Student: What surface does the binder cover on this target, a TNase-like domain-containing protein from Pseudomonadaceae?

The target sequence is: MRRILSILLLSLSGAALAHEQCRVSAIDSGDRLTCRGDDGLSRSIHLRGIEAPDEPFAQRARETLQRLALGRTASLRAAQRQADGTLRAAVWVEPADCPGCGQTLDAGRALLSVGLARWRSADEQDAEEQGQYAFEEQEARARRIGLWRAP

The starting minibinder, 64 residues long, is: SLEEARQEALDIYIDRFLNFVEQLKKKYSDASEEEFKEKVKKERRWYKAIFKLLWEIVKDELLQ

Here is the predicted structure of the unmutated complex.
Amino acid sequence: MRRILSILLLSLSGAALAHEQCRVSAIDSGDRLTCRGDDGLSRSIHLRGIEAPDEPFAQRARETLQRLALGRTASLRAAQRQADGTLRAAVWVEPADCPGCGQTLDAGRALLSVGLARWRSADEQDAEEQGQYAFEEQEARARRIGLWRAP
Amino acid sequence: SLEEARQEALDIYIDRFLNFVEQLKKKYSDASEEEFKEKVKKERRWYKAIFKLLWEIVKDELLQ
């Protein structure tokens, strides 16, 4: 009886740490946002795997992230707390054109896809996410989309 | 024209989706047909969403 209860507690603890939900309250740059949790506390998020471009594309990157995420509930995936208190995480939101579809849009991957971020390969990513981000950047570059328009 | 720009953006994303499917065939060459179809279905939704995002960006550029 005691051993069964201990297994249950460990399982619940592990599941509770898997996913974090928060409401996006501000877009701070093309690769950073502020997100308020159910505890009423705000978190600074740096989107994992991407780096926002310099001007002249920096403002468009911020505005595009705003279009995707501002005011929405985000799912933070594989969040890693940084020394400065910032969370580095993939930020997943519900697509605007698919109400009820769930949080199926990776905002960082979307910015790469439209040429408004660079892939930051030094960030820790699993193999699937790494391959997806590399592919999206490669395709945006080949098609000269966004920041890739310049020679 | 605006309609020509929209069609061009759509053609870009159709080509990107087809290129993804070819890369997926290479990566999952030994996967079952059902597993492959589920991966394609998930990515099709992704490319539809990204096309709409690209289209909004293109509209904003044309209105400058």

Tutor: It covers a mostly helical surface. The target's Leu68, Ala110, Ser113 and Val114 form a largely nonpolar patch, with charged residues such as Arg67, Arg109, Glu136 and Arg143 around it. Two binder helices lie against this surface. All the structures and binding effects we discuss are computed predictions, and none is measured.

Student: What does the replacement Lys39Val do?

Tutor: Lys39, in the binder's second helix, has no steady contact with the target. The candidate is about as likely to bind, by the model, so the starting design remains our reference, the best so far. Valine finds no lasting partner either, which may be why the change matters so little.

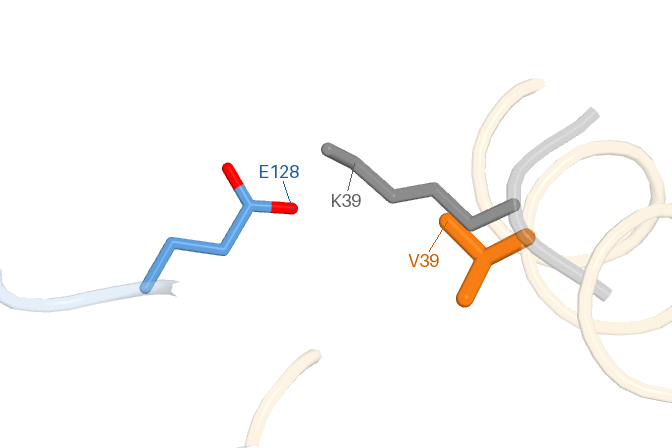
Lys39Val is shown near target Glu128, with the old side chain gray, the new one orange and the target's residues blue. The close-ups each come from a single predicted structure, whose polar contacts are dashed; the text follows the consensus of the predictions, so the two can differ.

Student: What about Gln23Tyr together with Ile50Ala?

Tutor: Gln23, in the first helix, rests against target Phe135, and Ile50, in the second, against target Ala110 and Ser113. The pair gives a predicted gain and becomes the reference. Tyr23 now meets target Gly131, while Ala50 only grazes target Leu105. A smaller residue at 50 may let the helix settle better, but neither replacement is tested alone, so the credit stays with the pair.

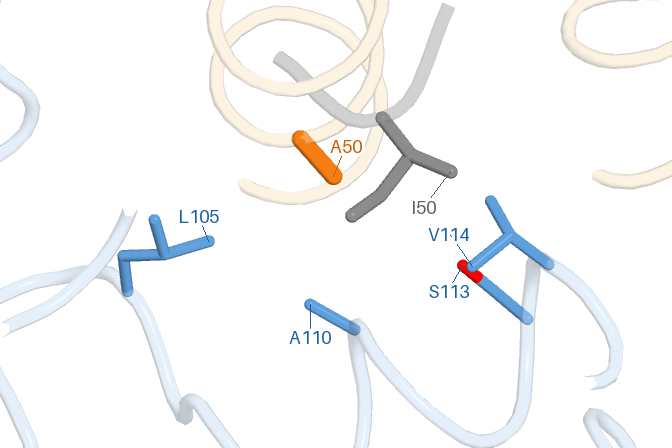
Ile50Ala is shown with target Leu105, Ala110, Ser113 and Val114.

Student: How does Leu53Lys fare?

Tutor: The binder's Leu53, in the second helix, sits against target Leu68. This candidate is far less likely to bind, by the model, and is dropped. It has no reliably predicted position on the target, so there are no new contacts to interpret. Burying a charge against a nonpolar patch is probably costly.

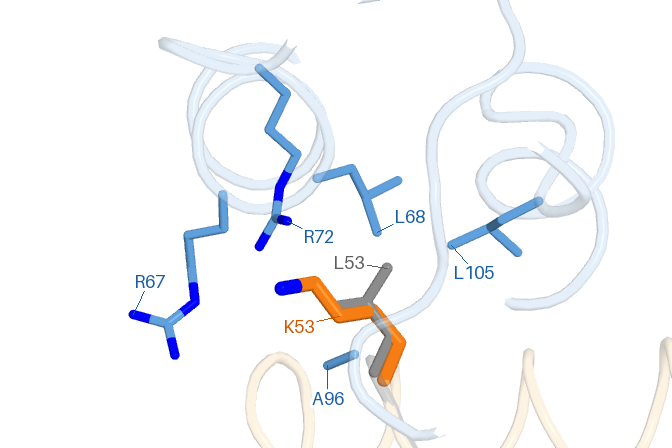
Leu53Lys is shown with target Arg67, Leu68, Arg72, Ala96 and Leu105.

Student: And Ile57Tyr, a turn further along?

Tutor: In the reference, Ile57 leans on target Arg67. Predicted binding is essentially unchanged, and isoleucine stays. The tyrosine just brushes target Arg60, so its larger ring seems to add little useful contact.

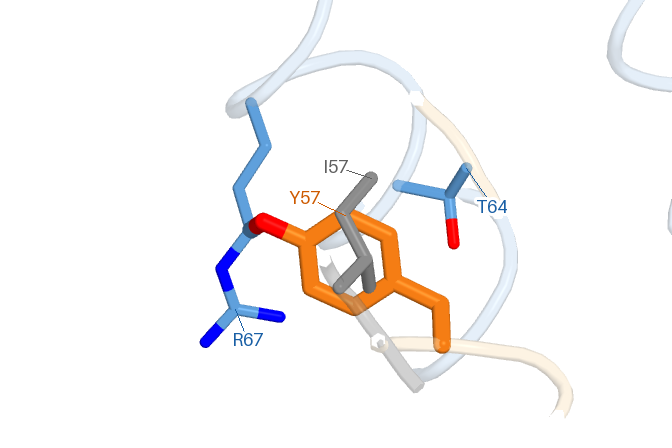
Ile57Tyr is shown with target Thr64 and Arg67, with the old binder laid onto the new pose.

Student: What happens with Lys27Arg?

Tutor: Lys27, in the binder's first helix, hardly reaches target Ala127. There is no appreciable predicted gain or loss, so the reference holds. Arginine makes the same glancing contact, as one might expect when two long, positive side chains trade places at the edge of an interface.

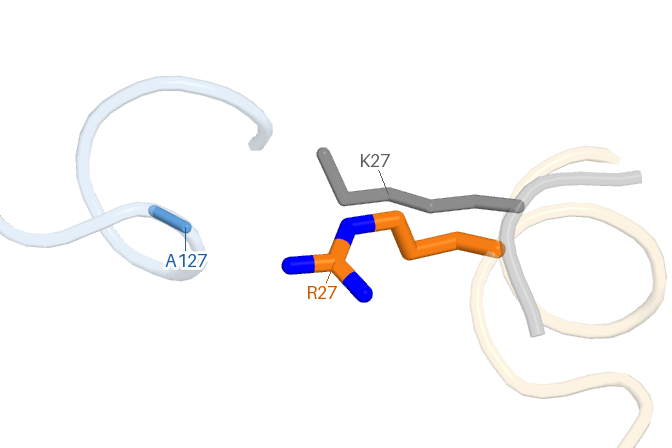
Lys27Arg is shown beside target Ala127.

Student: What about Lys52Ile?

Tutor: Lys52, in the second helix, lies against target Asp97. With isoleucine the binder is more likely to bind, by the model, and this candidate becomes the reference. Ile52 touches the same aspartate, so the contacts don't explain the gain. One possibility is that a less flexible side chain gives up less freedom in the complex.

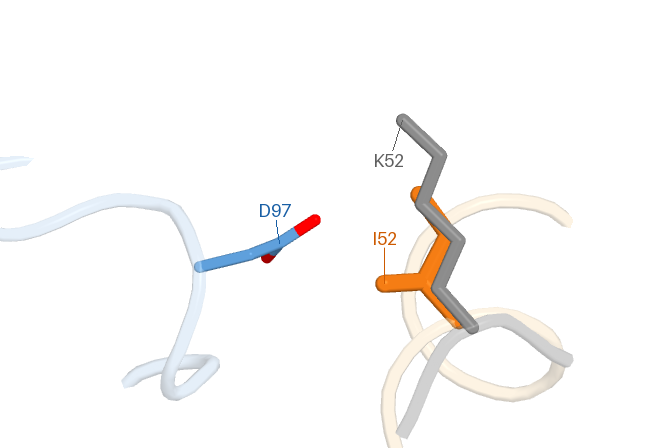
Lys52Ile is shown beside target Asp97.

Student: Suppose Phe20Tyr and Glu43Ala come together?

Tutor: Phe20, in the first helix, contacts target Gln132 and Phe135. Glu43, in the second, forms a salt bridge with target Arg109 and a hydrogen bond with Gln132, but sits near the target's similarly charged Glu128. Predicted binding stays level, and neither replacement is kept. Tyr20 retains both neighbours, while Ala43 has no steady partner. Losing an attraction and a repulsion together may balance out, though the two replacements could also offset each other.

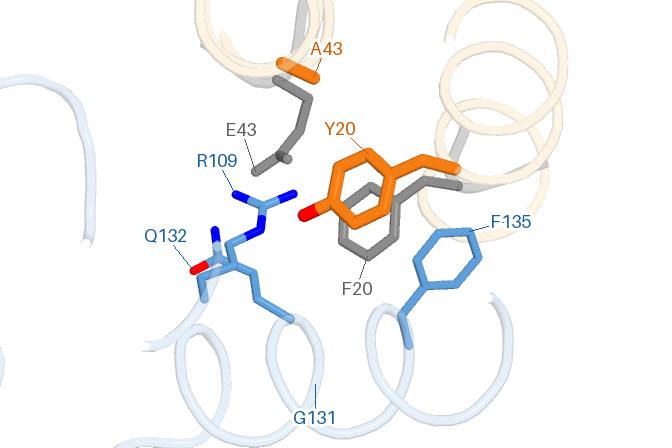
Phe20Tyr and Glu43Ala are shown with target Arg109, Gly131, Gln132 and Phe135.

Student: What do Ile57Trp and Asp60Trp do as a pair?

Tutor: Both old residues meet target Arg67 from late in the second helix, Ile57 by packing and Asp60 through a salt bridge. The result is a large predicted loss, so the reference stands. Trp57 lies against target Ile145 and Gly146, Trp60 meets target Arg60, and binder Tyr13 loses a hydrogen bond to target Ser113. Two bulky rings may shift the binder, though their separate effects are unknown.

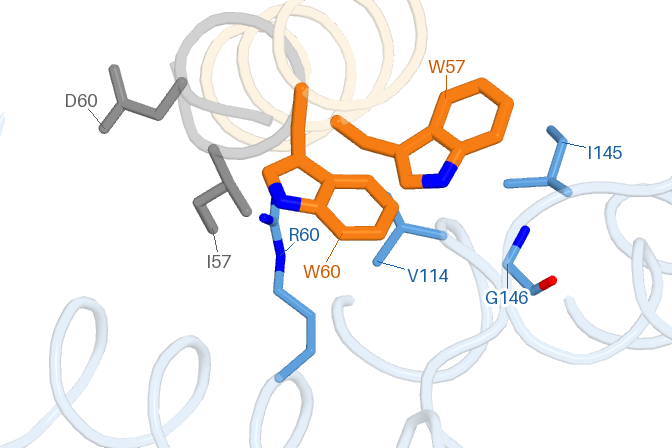
Ile57Trp and Asp60Trp are shown with target Arg60, Val114, Ile145 and Gly146, with the old binder laid onto the new pose.

Student: And Trp46Phe?

Tutor: Trp46, in the second helix, presses on target Leu105, Arg109 and Glu136. This candidate is far more likely to bind, by the model, and takes over as the reference. Phe46 keeps those neighbours and also reaches target Ala110 and Ser113. The binder's Tyr13 and Arg16 gain hydrogen bonds to that serine, and its Lys39 pairs with target Glu128. The smaller ring probably fits more snugly, helping both helices sit close to the target.

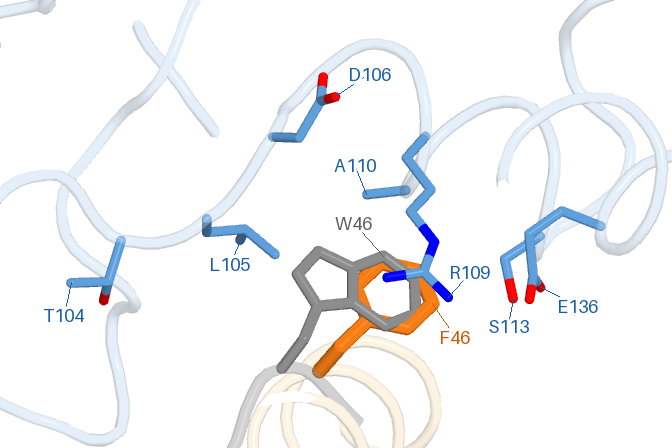
Trp46Phe is shown with target Leu105, Arg109, Ala110, Ser113 and Glu136.

Student: What about its neighbour, with Arg45Ala?

Tutor: Binder Arg45 touches target Cys98. The model finds the candidate about equally likely to bind, and arginine stays. Alanine makes no steady contact, which suggests that the touch on this target loop contributes little.

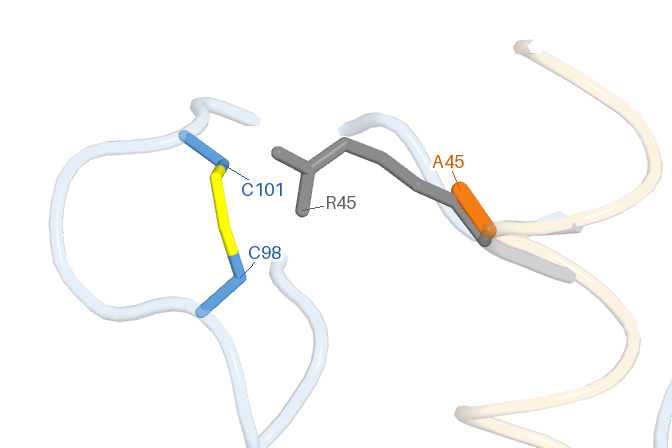
Arg45Ala is shown with target Cys98 and Cys101.

Student: How does Glu43Lys compare with the reference?

Tutor: There, binder Glu43 has its salt bridge with target Arg109. Reversing the charge brings a large predicted loss, and glutamate is retained. Lys43 puts a positive charge beside that arginine, and binder Tyr13 and Arg16 lose hydrogen bonds to target Ser113. Since alanine is tolerated here in the earlier pair, the new repulsion probably matters more than the missing bridge.

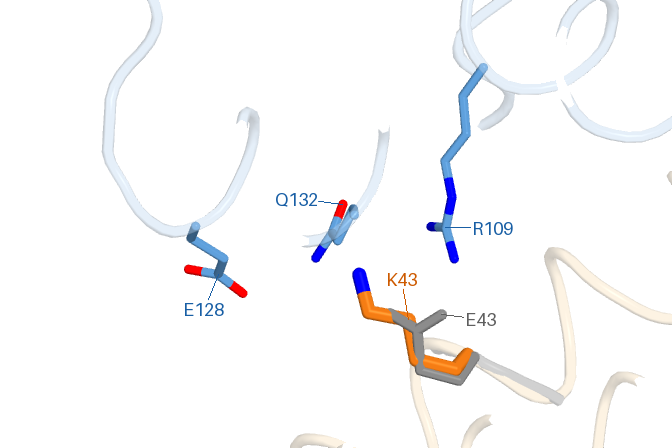
Glu43Lys is shown with target Arg109, Glu128 and Gln132.

Student: What happens with Arg16Ala?

Tutor: From the first helix, Arg16 hydrogen-bonds to target Ser113 and Glu136, forms a salt bridge with that glutamate, and lies along target Glu139 and the like-charged Arg143. The candidate is less likely to bind, by the model, and is set aside. Ala16 only skims target Phe135, Glu139 and Arg143. The likely cost is the polar network, which a methyl group cannot supply.

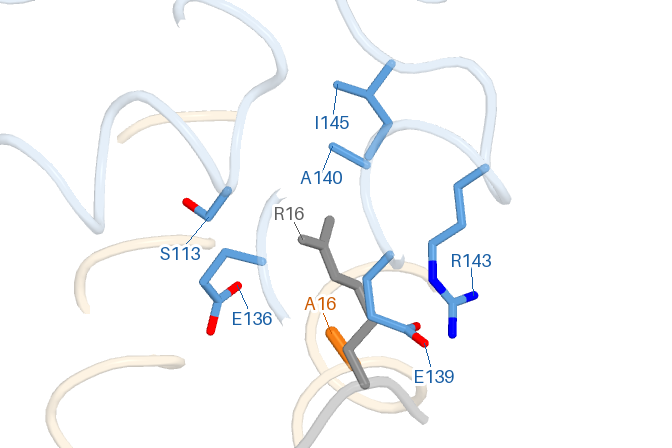
Arg16Ala is shown with target Ser113, Glu136, Glu139 and Arg143.

Student: And Ala49Trp?

Tutor: Ala49, in the second helix, sits against target Leu105. The replacement gives a predicted loss, so alanine stays. Trp49 touches target Pro95, Thr104 and Leu105 and hydrogen-bonds to target Asp97, while binder Ile12 loses contact with target Arg143. The added contacts don't account for the result, though making room for the ring may disturb the fit elsewhere.

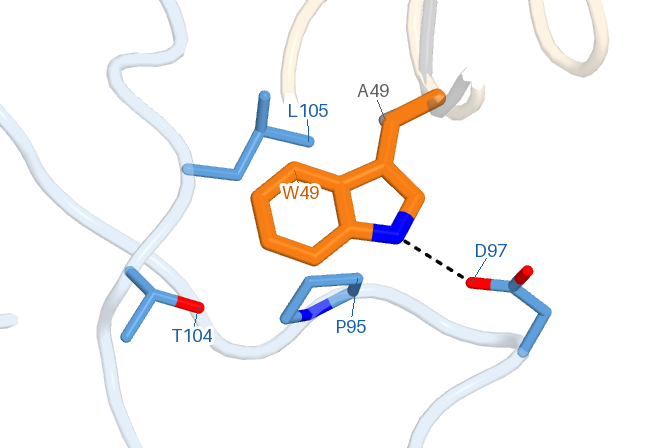
Ala49Trp is shown with target Pro95, Asp97, Thr104 and Leu105.

Student: What about Phe46Arg with Leu53Met?

Tutor: Binder Phe46 lies among target Leu105, Arg109, Ala110, Ser113 and Glu136, and binder Leu53 among target Thr64, Leu68, Ala110 and Val114. The predicted loss is large, and neither replacement is carried forward. Met53 keeps the leucine's neighbours, whereas Arg46 trades the ring's contacts for target Trp92 and sits near the target's positive Arg109. That points toward the arginine as the cause, although this pair cannot establish it.

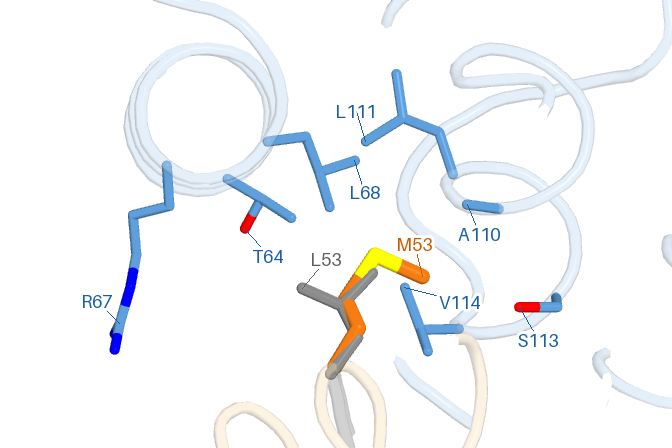
Leu53Met is shown with target Thr64, Leu68, Ala110 and Val114.

Student: How about Leu53Phe with Asp60Glu?

Tutor: Leu53 occupies that same patch, and Asp60 pairs with target Arg67. By the model, this candidate is less likely to bind, so the reference is unchanged. Phe53 still touches target Leu68 but otherwise moves to target Arg72, Pro95, Ala96 and Leu105, and Glu60 has no steady partner. The ring may fit poorly where leucine sits, though its effect can't be separated from that of the lost salt bridge.

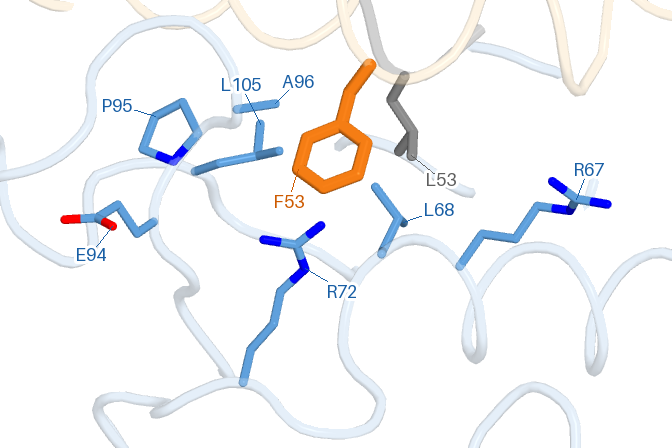
Leu53Phe is shown with target Leu68, Arg72, Pro95, Ala96 and Leu105, with the old binder laid onto the new pose.

Student: What does Asp60Leu do on its own?

Tutor: It replaces the aspartate that bridges to target Arg67. Predicted binding is much the same, and the reference keeps Asp60. Leucine only grazes the arginine, so the bridge appears dispensable, perhaps because water competes for charges at the rim of the site.

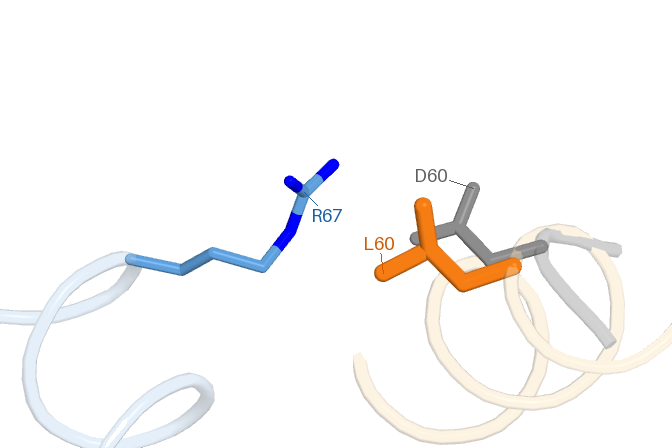
Asp60Leu is shown beside target Arg67.

Student: And Phe46Ala?

Tutor: The binder's ring spans target Leu105, Arg109, Ala110, Ser113 and Glu136. Without it, the candidate is far less likely to bind, by the model, and Phe46 stays. No trustworthy arrangement of the complex emerges. Alanine presumably leaves a gap in the middle of the interface.

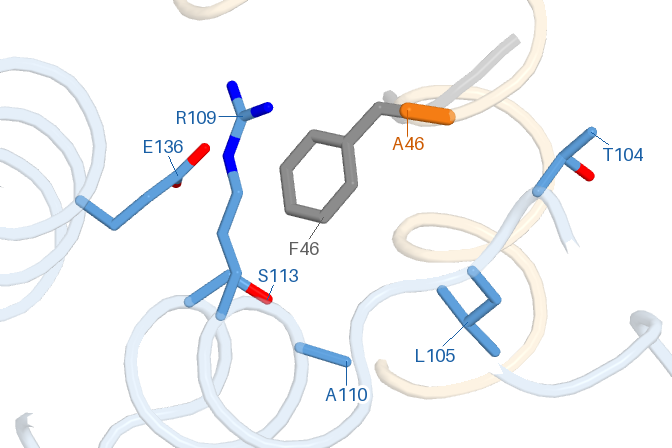
Phe46Ala is shown with target Leu105, Arg109, Ala110, Ser113 and Glu136.

Student: What happens with Ala50Arg?

Tutor: Binder Ala50 lightly touches target Ser113 and Val114. A large predicted loss follows, and alanine is kept. Arg50 presses against that serine, while binder Tyr13 and Arg16 lose hydrogen bonds to it. A long, charged side chain probably crowds a spot where the two proteins approach closely.

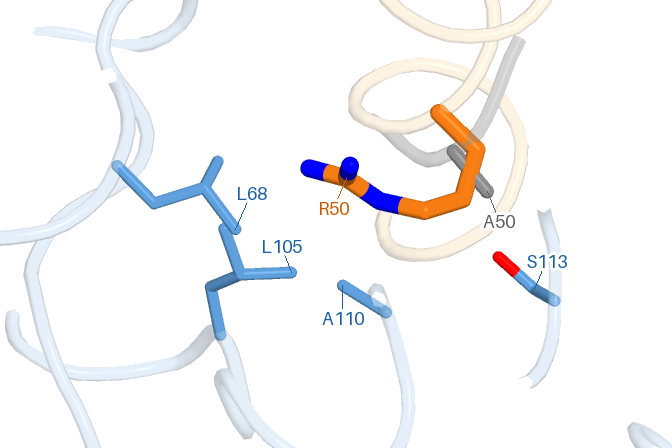
Ala50Arg is shown with target Leu68, Leu105, Ala110 and Ser113.

Student: What about Phe20Met?

Tutor: Binder Phe20 rests on target Gln132 and Phe135. The candidate is about as likely to bind, by the model, and does not displace the reference. Met20 keeps the Phe135 contact, and binder Tyr23 picks up target Gly131 and Phe135. A flexible nonpolar side chain seems sufficient here.

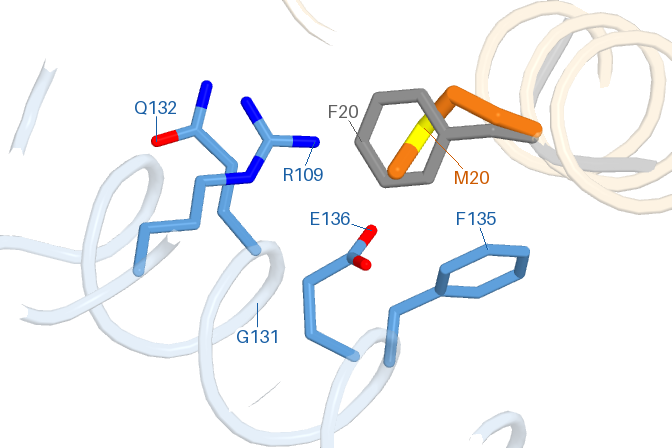
Phe20Met is shown with target Gly131, Gln132 and Phe135.

Student: Which design comes out best overall?

Tutor: It is the one carrying Gln23Tyr, Trp46Phe, Ile50Ala and Lys52Ile. By the model, it is far more likely to bind than the starting design, and its interface is predicted with confidence.

Its sequence is: SLEEARQEALDIYIDRFLNFVEYLKKKYSDASEEEFKEKVKKERRFYKAAFILLWEIVKDELLQ

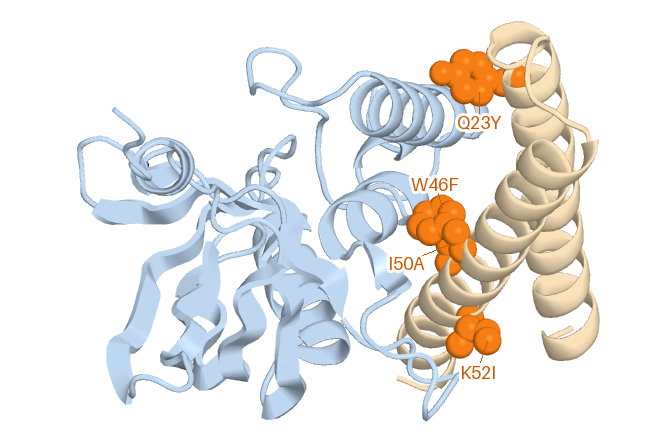
The whole final complex is shown with the target pale blue, the binder pale orange and the side chains that differ from the start as orange spheres.

Student: So what does this target want from a binder?

Tutor: The predictions favor a closely fitted nonpolar centre on the binder's second helix. At 46, phenylalanine suits the surface around target Leu105, Arg109 and Ala110 much better than tryptophan or alanine. They also favor leucine at 53, against target Leu68 and Val114, small residues at 49 and 50, and isoleucine over lysine at 52. The support for binder Tyr23 comes only from its pairing with Ala50.

Around that centre, they favor binder Arg16 reaching target Ser113 and Glu136, with binder Tyr13 bonding to the same serine. Those serine bonds are disrupted in several predicted losses. Binder position 43 faces target Arg109 and accepts glutamate, or apparently alanine. Positions 20, 27, 39, 45, 57 and 60 each tolerate the single replacement tried, with no predicted gain.

The predictions argue against positive charge at binder positions 43, 50 and 53, and probably 46, and against tryptophan at 49 or at 57 and 60 together. They favor side chains sized to the available space, even where a larger one would touch more of the target.